Replacing side chains on a three-helix contact surface against a Listeria lipoprotein domain

The target is a putative host cell surface-exposed lipoprotein from Listeria kieliensis, specifically its Ltp-like HTH region, and the sequence used may be a single domain of it. The binder is a minibinder of 71 residues. The structures are computed models, and every verdict on binding comes from a score calculated on a predicted interface, not from an experiment. Whether any of these designs really binds is unknown.

Target sequence: MVKVEKDGYVSAEEEIKIENHSKSYKEKKAKEEAKRKAEEEQARKKEEAERKAEEERAAKEKAEEERKARLGAEGENALSKAEQYSDSMKMSKAAIYDQLVSEYGEQFSAEAAQYAVDNLKADYNENALAKAKEYQESMQMSPAAIRDQLTSQYGEKFTASEADYAIKHLNN

Starting binder sequence: MSKKLLKLMEEFSKDMKIFELLKDKDKHKKDLEEFIKERGIKDPKQIEQLEKFFELLLKKEEEFEEIRKQK

This is the structural model for those sequences.
Amino acid sequence: MVKVEKDGYVSAEEEIKIENHSKSYKEKKAKEEAKRKAEEEQARKKEEAERKAEEERAAKEKAEEERKARLGAEGENALSKAEQYSDSMKMSKAAIYDQLVSEYGEQFSAEAAQYAVDNLKADYNENALAKAKEYQESMQMSPAAIRDQLTSQYGEKFTASEADYAIKHLNN
Amino acid sequence: MSKKLLKLMEEFSKDMKIFELLKDKDKHKKDLEEFIKERGIKDPKQIEQLEKFFELLLKKEEEFEEIRKQK
């Protein structure tokens, strides 16, 4: 067998092995390229979503600034009163709105009252819990009776979700 | 604490002009007594619960008045 003179000669079995290693390398490179493209596409979609969210936030801020300017002192006074009703009396959003517009309450316009409750920074879940504790301590009411009083239109006017929060945390 | 008590509380709240409570507390106390009599309410526990509820309404109206006065 002339080994030196067969330099560059390969058997059919060796050519199949070389081709299989080349295919394995190409498959690995293809997987790495596909991963990189997927990461680039995900990054691009994330950047576009962030830009759209910022545009929506900016438009909302501008609209609210225009609303505030239109309402003037009435809007700010309604918001100030709403803060007092939430902080001092632990009222629901609906009860505060009604007190702001009521002929027997603050007598703000509906637009000013709506502005106030839209912009009030209140934790209505905690307000509901505070009222629930008051009913329990002062009236010795069961949780079920308290829940009914919290949501009643002749009671506190909390949402079902807010009342459920209050009852869940009542004895914590 | 019964459904009966909650119903009575709701009826009283509905009939009561709460904004007038502070003007004459003695009159409104008599109105509660008449409400109890007209409904035939004789259970001492129910009467006590309605009286406690009335006191909560008076406290609430005092708080409303304080906030309204602040401007």

In the starting model, the binder's helix 4 does most of the work. Near its beginning, Q49 hydrogen-bonds to the backbone of target M139, K52 and F53 pack against that same methionine, and L56 sits among target E134, Y135, S138 and M139. Further along, K59 and K60 form salt bridges with target E134 and E156. Towards the end, F64 and I67 rest on a patch that includes target Y85 and M89, and the backbone of I67 hydrogen-bonds to target K81. Helix 1 covers another area, with L6 on target A145, M9 on M139, and E10 and K14 both on Y154. F19, from helix 2, touches target Y104. The surface is therefore mixed: methionines and tyrosines to pack against, with acidic residues close by. This design is the first baseline.

The first candidate carries two replacements, K60Y and K71V. The affinity of the K60Y and K71V variant, set against the baseline, is predicted to come out about even, so the baseline stays. K60 gives up its salt bridge with target E156, while Y60 packs on M89 and E134 and hydrogen-bonds to K131 and E134. A tyrosine can both pack and hydrogen-bond, which probably offsets the lost charge pairing. Position 71 only grazes target K81 with either side chain.

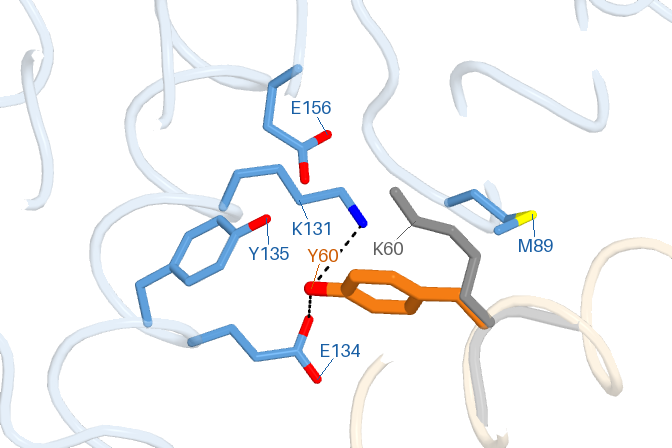
Close-up of K60Y, with the old side chain in gray, the new one in orange and target residues M89, K131, E134, Y135 and E156 in blue. Dashes in these pictures mark polar contacts in a single prediction; the description keeps to bonds found in a majority of the models.

The next candidate is I67Y. Carrying I67Y, the binder is predicted to be severely impaired in binding relative to the baseline, which is kept. I67 packs on target Q84, Y85 and M89, and its backbone hydrogen-bonds to K81. With Y67 the model can no longer place this part of the binder with any confidence. The likely reason is size: a tyrosine is much bulkier than the isoleucine that fits here.

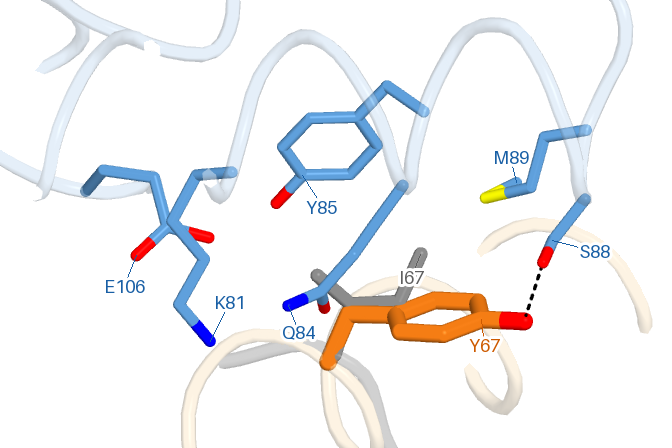
Close-up of I67Y, with target residues K81, Q84, Y85, S88, M89 and E106.

Then comes F64Y. For F64Y, the model expects binding to hold at about the same level, and the baseline is unchanged. F64 lies on target Y85, M89, M91 and Q99, and Y64 touches the same four residues. The two side chains share an aromatic ring and differ by one hydroxyl, so a small effect is unsurprising.

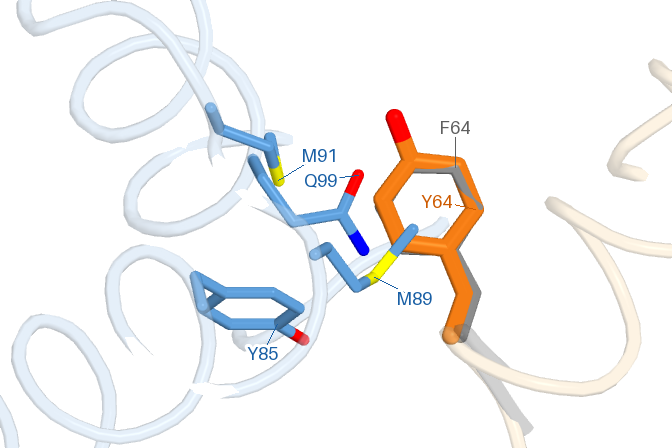
Close-up of F64Y, with target residues Y85, M89, M91 and Q99.

Another candidate combines K59P and F64I. The affinity of the K59P and F64I variant, set against the baseline, is predicted to come out far behind, and the baseline stays. K59 forms a salt bridge with target E134, and F64 packs on Y85, M89, M91 and Q99; neither new residue is placed with confidence. Proline tends to disrupt the middle of a helix, so P59 is a plausible cause, but the pair was made together and the share of I64 remains unknown.

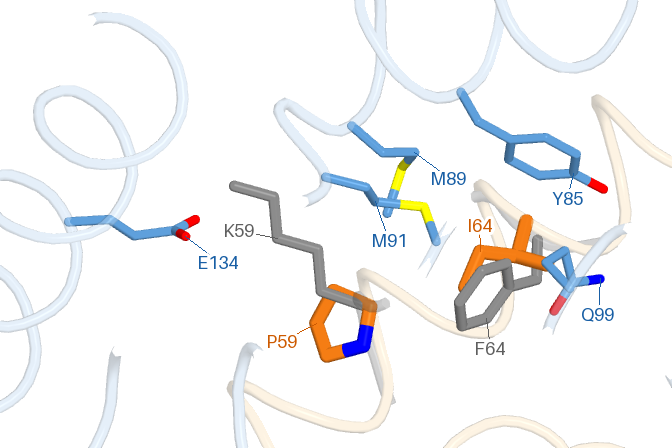
Close-up of F64I and K59P, with target residues Y85, M89, M91, Q99 and E134.

K60P is tried alone. Carrying K60P, the binder is predicted to be severely impaired in binding relative to the baseline, which remains in place. The salt bridge from K60 to target E156 goes, and the model finds no reliable position for P60. Since Y60 does without that salt bridge and still comes out even, the trouble is more likely proline's poor fit within a helix.

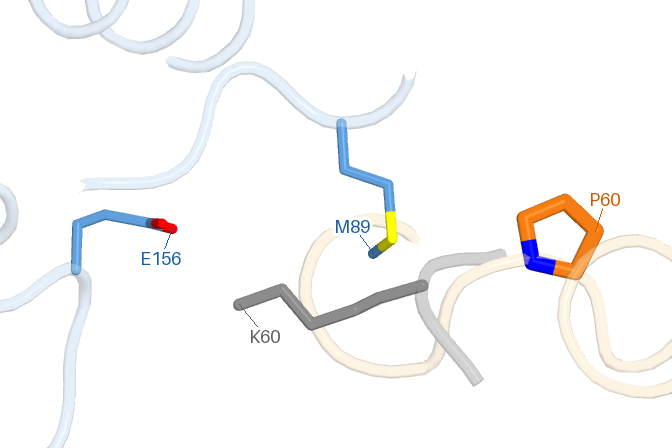
Close-up of K60P, the variant laid onto the earlier design's pose, with target residues M89 and E156.

The following candidate pairs E63D with F64Y. For E63D and F64Y together, the model expects binding to hold roughly level, and the baseline carries on. D63 packs on target M89 just as E63 does, and Y64 again reproduces the contacts of F64. R68 also picks up packing on target E106. Aspartate keeps the negative charge of glutamate on a shorter side chain, which probably explains why so little changes.

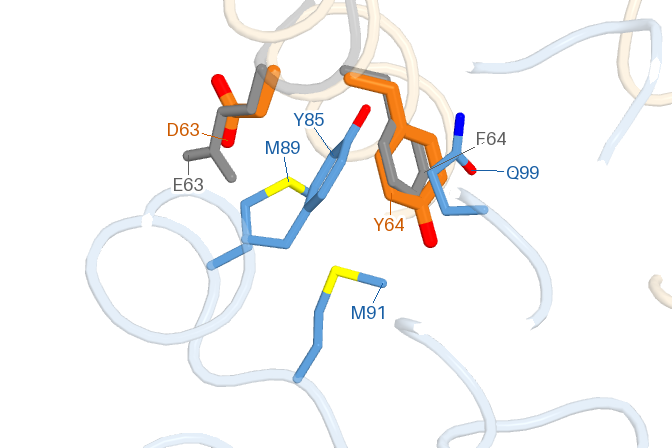
Close-up of F64Y and E63D, with target residues Y85, M89, M91 and Q99.

On helix 1, the candidate is E10F. The affinity of the E10F variant, set against the baseline, is predicted to come out about even, so nothing is carried forward. E10 packs on target Y154, whereas F10 packs on Q149 and S152 instead. Elsewhere M1 gains packing on M139, and L56 loses its contact with E134. One set of contacts seems to be traded for another of similar worth.

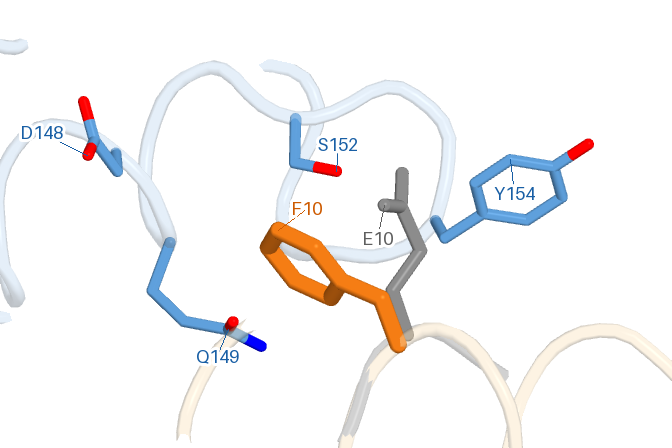
Close-up of E10F, with target residues D148, Q149, S152 and Y154.

M1I and K60L are introduced together. Carrying M1I and K60L, the binder is predicted to be impaired in binding relative to the baseline, which is retained. M1 packs on target M141, but I1 has no lasting contact. K60 loses its salt bridge with E156, and L60 only brushes M89 and K131. Leucine can neither pair with a charge nor hydrogen-bond through its side chain, which may contribute, though the two replacements cannot be separated.

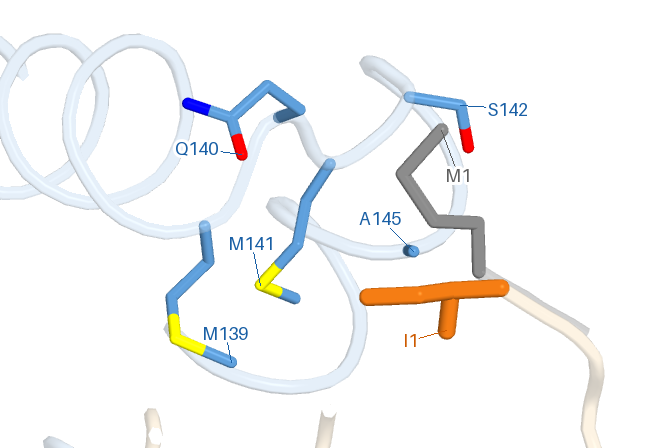
Close-up of M1I, with target residues M139, Q140, M141, S142 and A145.

The next pair is K3R and L6F. For K3R and L6F together, the model expects binding to rise, and this candidate becomes the new baseline. K3 has no steady contact in the old model, while R3 packs on target D148 and forms a salt bridge with it. L6 moves off A145 in becoming F6, which packs on D148, Q149 and S152. The larger aromatic side chain probably helps by covering more surface, but the gain belongs to the pair.

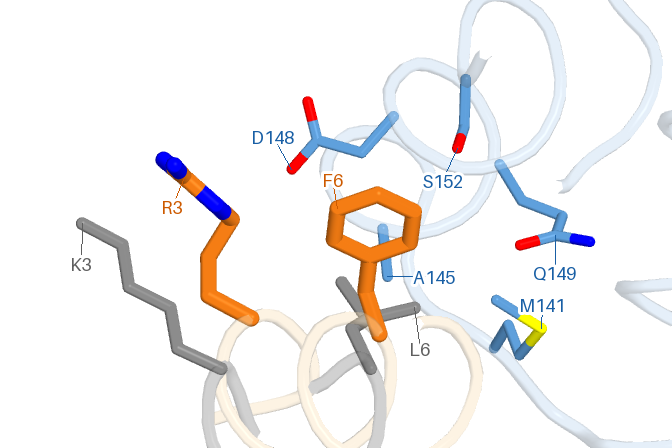
Close-up of L6F and K3R, with target residues M141, A145, D148, Q149 and S152.

K60R is tested on this new baseline, where K60 lies only loosely near target M89, G155 and E156. The affinity of the K60R variant, set against the baseline, is predicted to come out about even, and the baseline holds. R60 makes far more contacts: it packs on M89 and K131, forms salt bridges with E134 and E156, and hydrogen-bonds to Y135. Against that, it sits close to the like charge of K131, L56 loses packing on S138 and M139, and K59 loses its salt bridge with E134. The losses may cancel the gains.

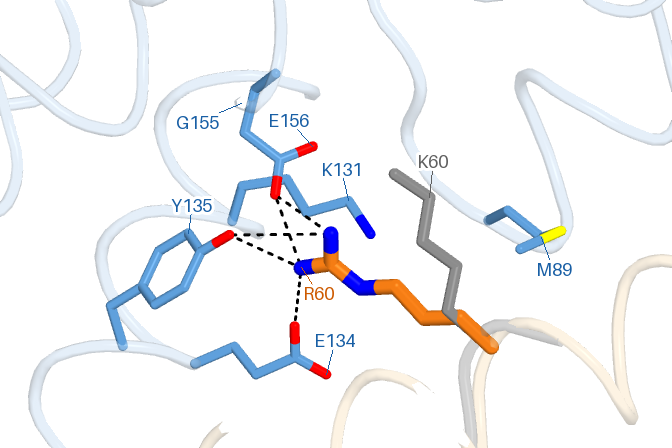
Close-up of K60R, with target residues M89, K131, E134, Y135, G155 and E156.

Back on helix 1, the candidate is E10K. Carrying E10K, the binder is predicted to be impaired in binding relative to the baseline, which stays. In this baseline E10 hydrogen-bonds to target S152 and packs on Y154; K10 keeps only the packing. R3 also loses its packing on D148, and L56 its contact with E134. The missing hydrogen bond is a reasonable partial explanation.

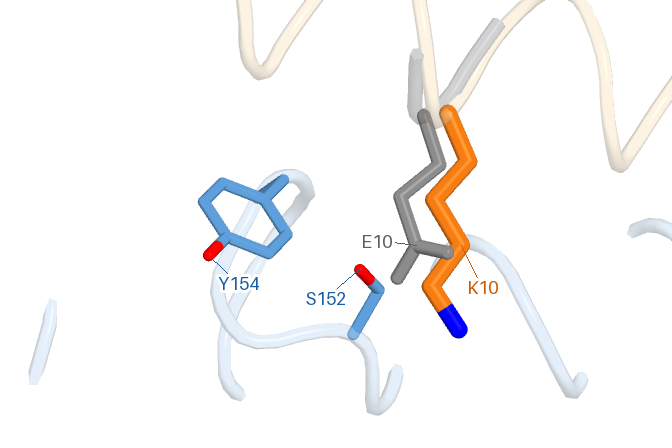
Close-up of E10K, with target residues S152 and Y154.

K14I and K71R come next as a pair. For K14I and K71R together, the model expects binding to fall a long way, and the baseline is kept. I14 still packs on target Y154, as K14 does, and R71 loses only a marginal contact with K81. Packing by R3 on D148 and by M9 on M139 and Q149 disappears as well. These contacts do not account for so large a drop, nor do they show which replacement drives it.

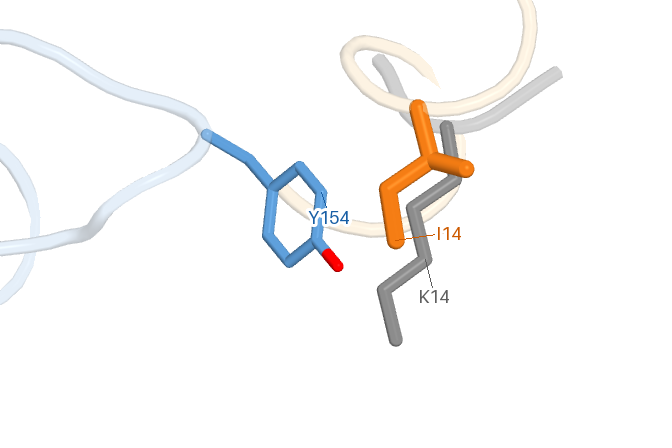
Close-up of K14I, with target residue Y154.

A further pair is K14V and I67V. The affinity of the K14V and I67V variant, set against the baseline, is predicted to come out behind, so the baseline continues. V14 keeps the packing on target Y154. V67 keeps the backbone hydrogen bond to K81 but packs only on Y85, losing Q84 and M89. R3, M9 and K59 each lose a contact too. Valine's smaller size probably leaves the patch under I67 less well covered, although K14V may share the blame.

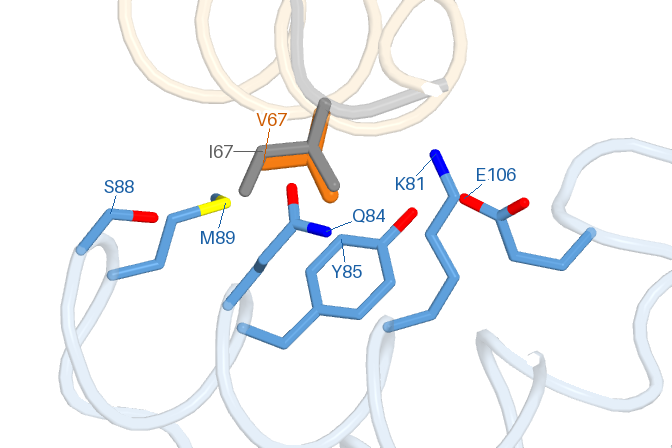
Close-up of I67V, with target residues K81, Q84, Y85, S88, M89 and E106.

K60R returns, now joined by F64R. Carrying K60R and F64R, the binder is predicted to be improved in binding relative to the baseline, and it takes over as the new one. R60 makes the same contacts as it does alone, including salt bridges with target E134 and E156. R64 still packs on Y85, M89 and Q99, giving up only M91. Because K60R alone comes out even on the same baseline, the gain needs F64R, whether by itself or in combination. Arginine's long side chain can evidently cover much of what the phenylalanine covers, but the contacts do not show why it should do better.

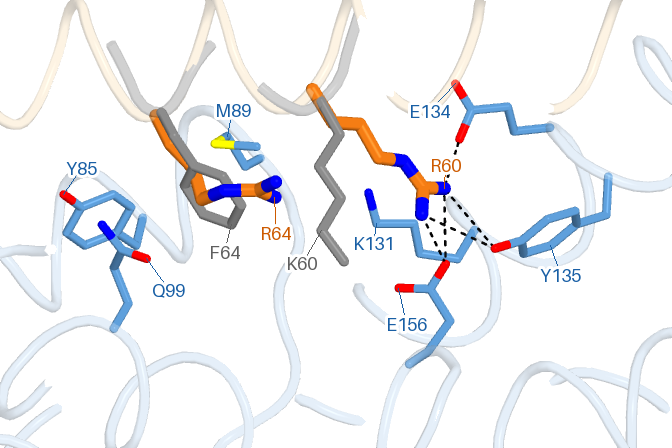
Close-up of K60R and F64R, with target residues Y85, M89, Q99, K131, E134, Y135 and E156.

The next candidate is R3S. For R3S, the model expects binding to rise, and the baseline passes to this variant. R3 forms a salt bridge with target D148, while S3 packs on A145. L5 gains packing on M141 and M9 on M139, while S2 loses its contacts with S142. A smaller side chain may let the neighboring residues settle closer, though the contacts alone do not settle the matter.

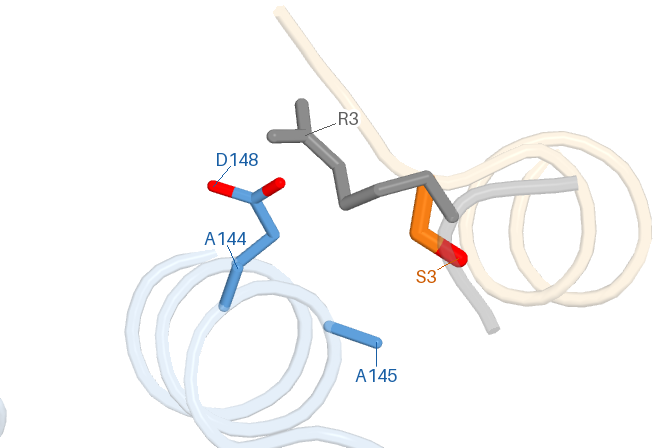
Close-up of R3S, with target residues A144, A145 and D148.

That candidate closes the run as the overall best, and it is predicted to bind far better than the starting design. It differs from the start by K3S, L6F, K60R and F64R.

Final binder sequence: MSSKLFKLMEEFSKDMKIFELLKDKDKHKKDLEEFIKERGIKDPKQIEQLEKFFELLLKREEEREEIRKQK

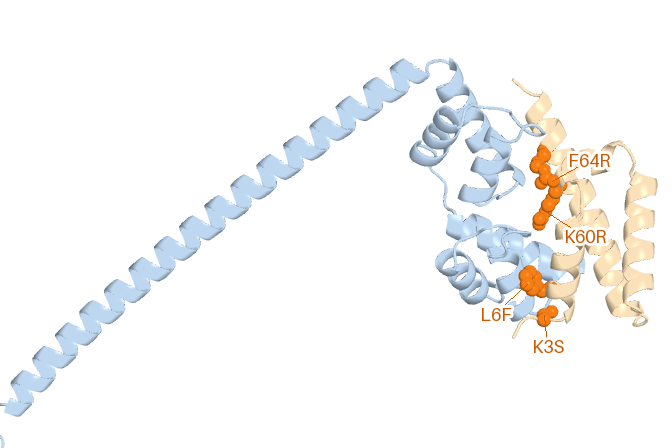
The whole final complex, with the target in pale blue, the binder in pale orange and the side chains that differ from the start as orange spheres.

What the predictions favor for this target is a helix 4 that stays intact and carries a mix of side chains. Position 67 needs a hydrophobic residue of isoleucine's size: tyrosine fails badly, and valine does worse in a pair. Position 64 needs reach over target Y85 and M89, which phenylalanine, tyrosine and arginine all provide, with arginine favored alongside R60. Position 60 suits side chains that can bond to the polar and acidic residues around it. Lysine, arginine and tyrosine all serve, while leucine appears in a weaker pair. Proline at 60 is strongly disfavored, and at 59 it appears in a pair that fails just as badly.

On helix 1, phenylalanine at position 6 is favored, though it was only tested together with K3R. Position 3 does not need a charge, since serine is predicted to beat arginine there. Position 10 accepts glutamate, and accepted phenylalanine in the starting background, but lysine is disfavored. Position 14 is best left as lysine for now, because both pairs that replace it with a hydrophobic residue lose ground. Q49, F53, L56, M9 and F19 also make contacts in the final model, but none was varied, so their importance is inferred from the model alone.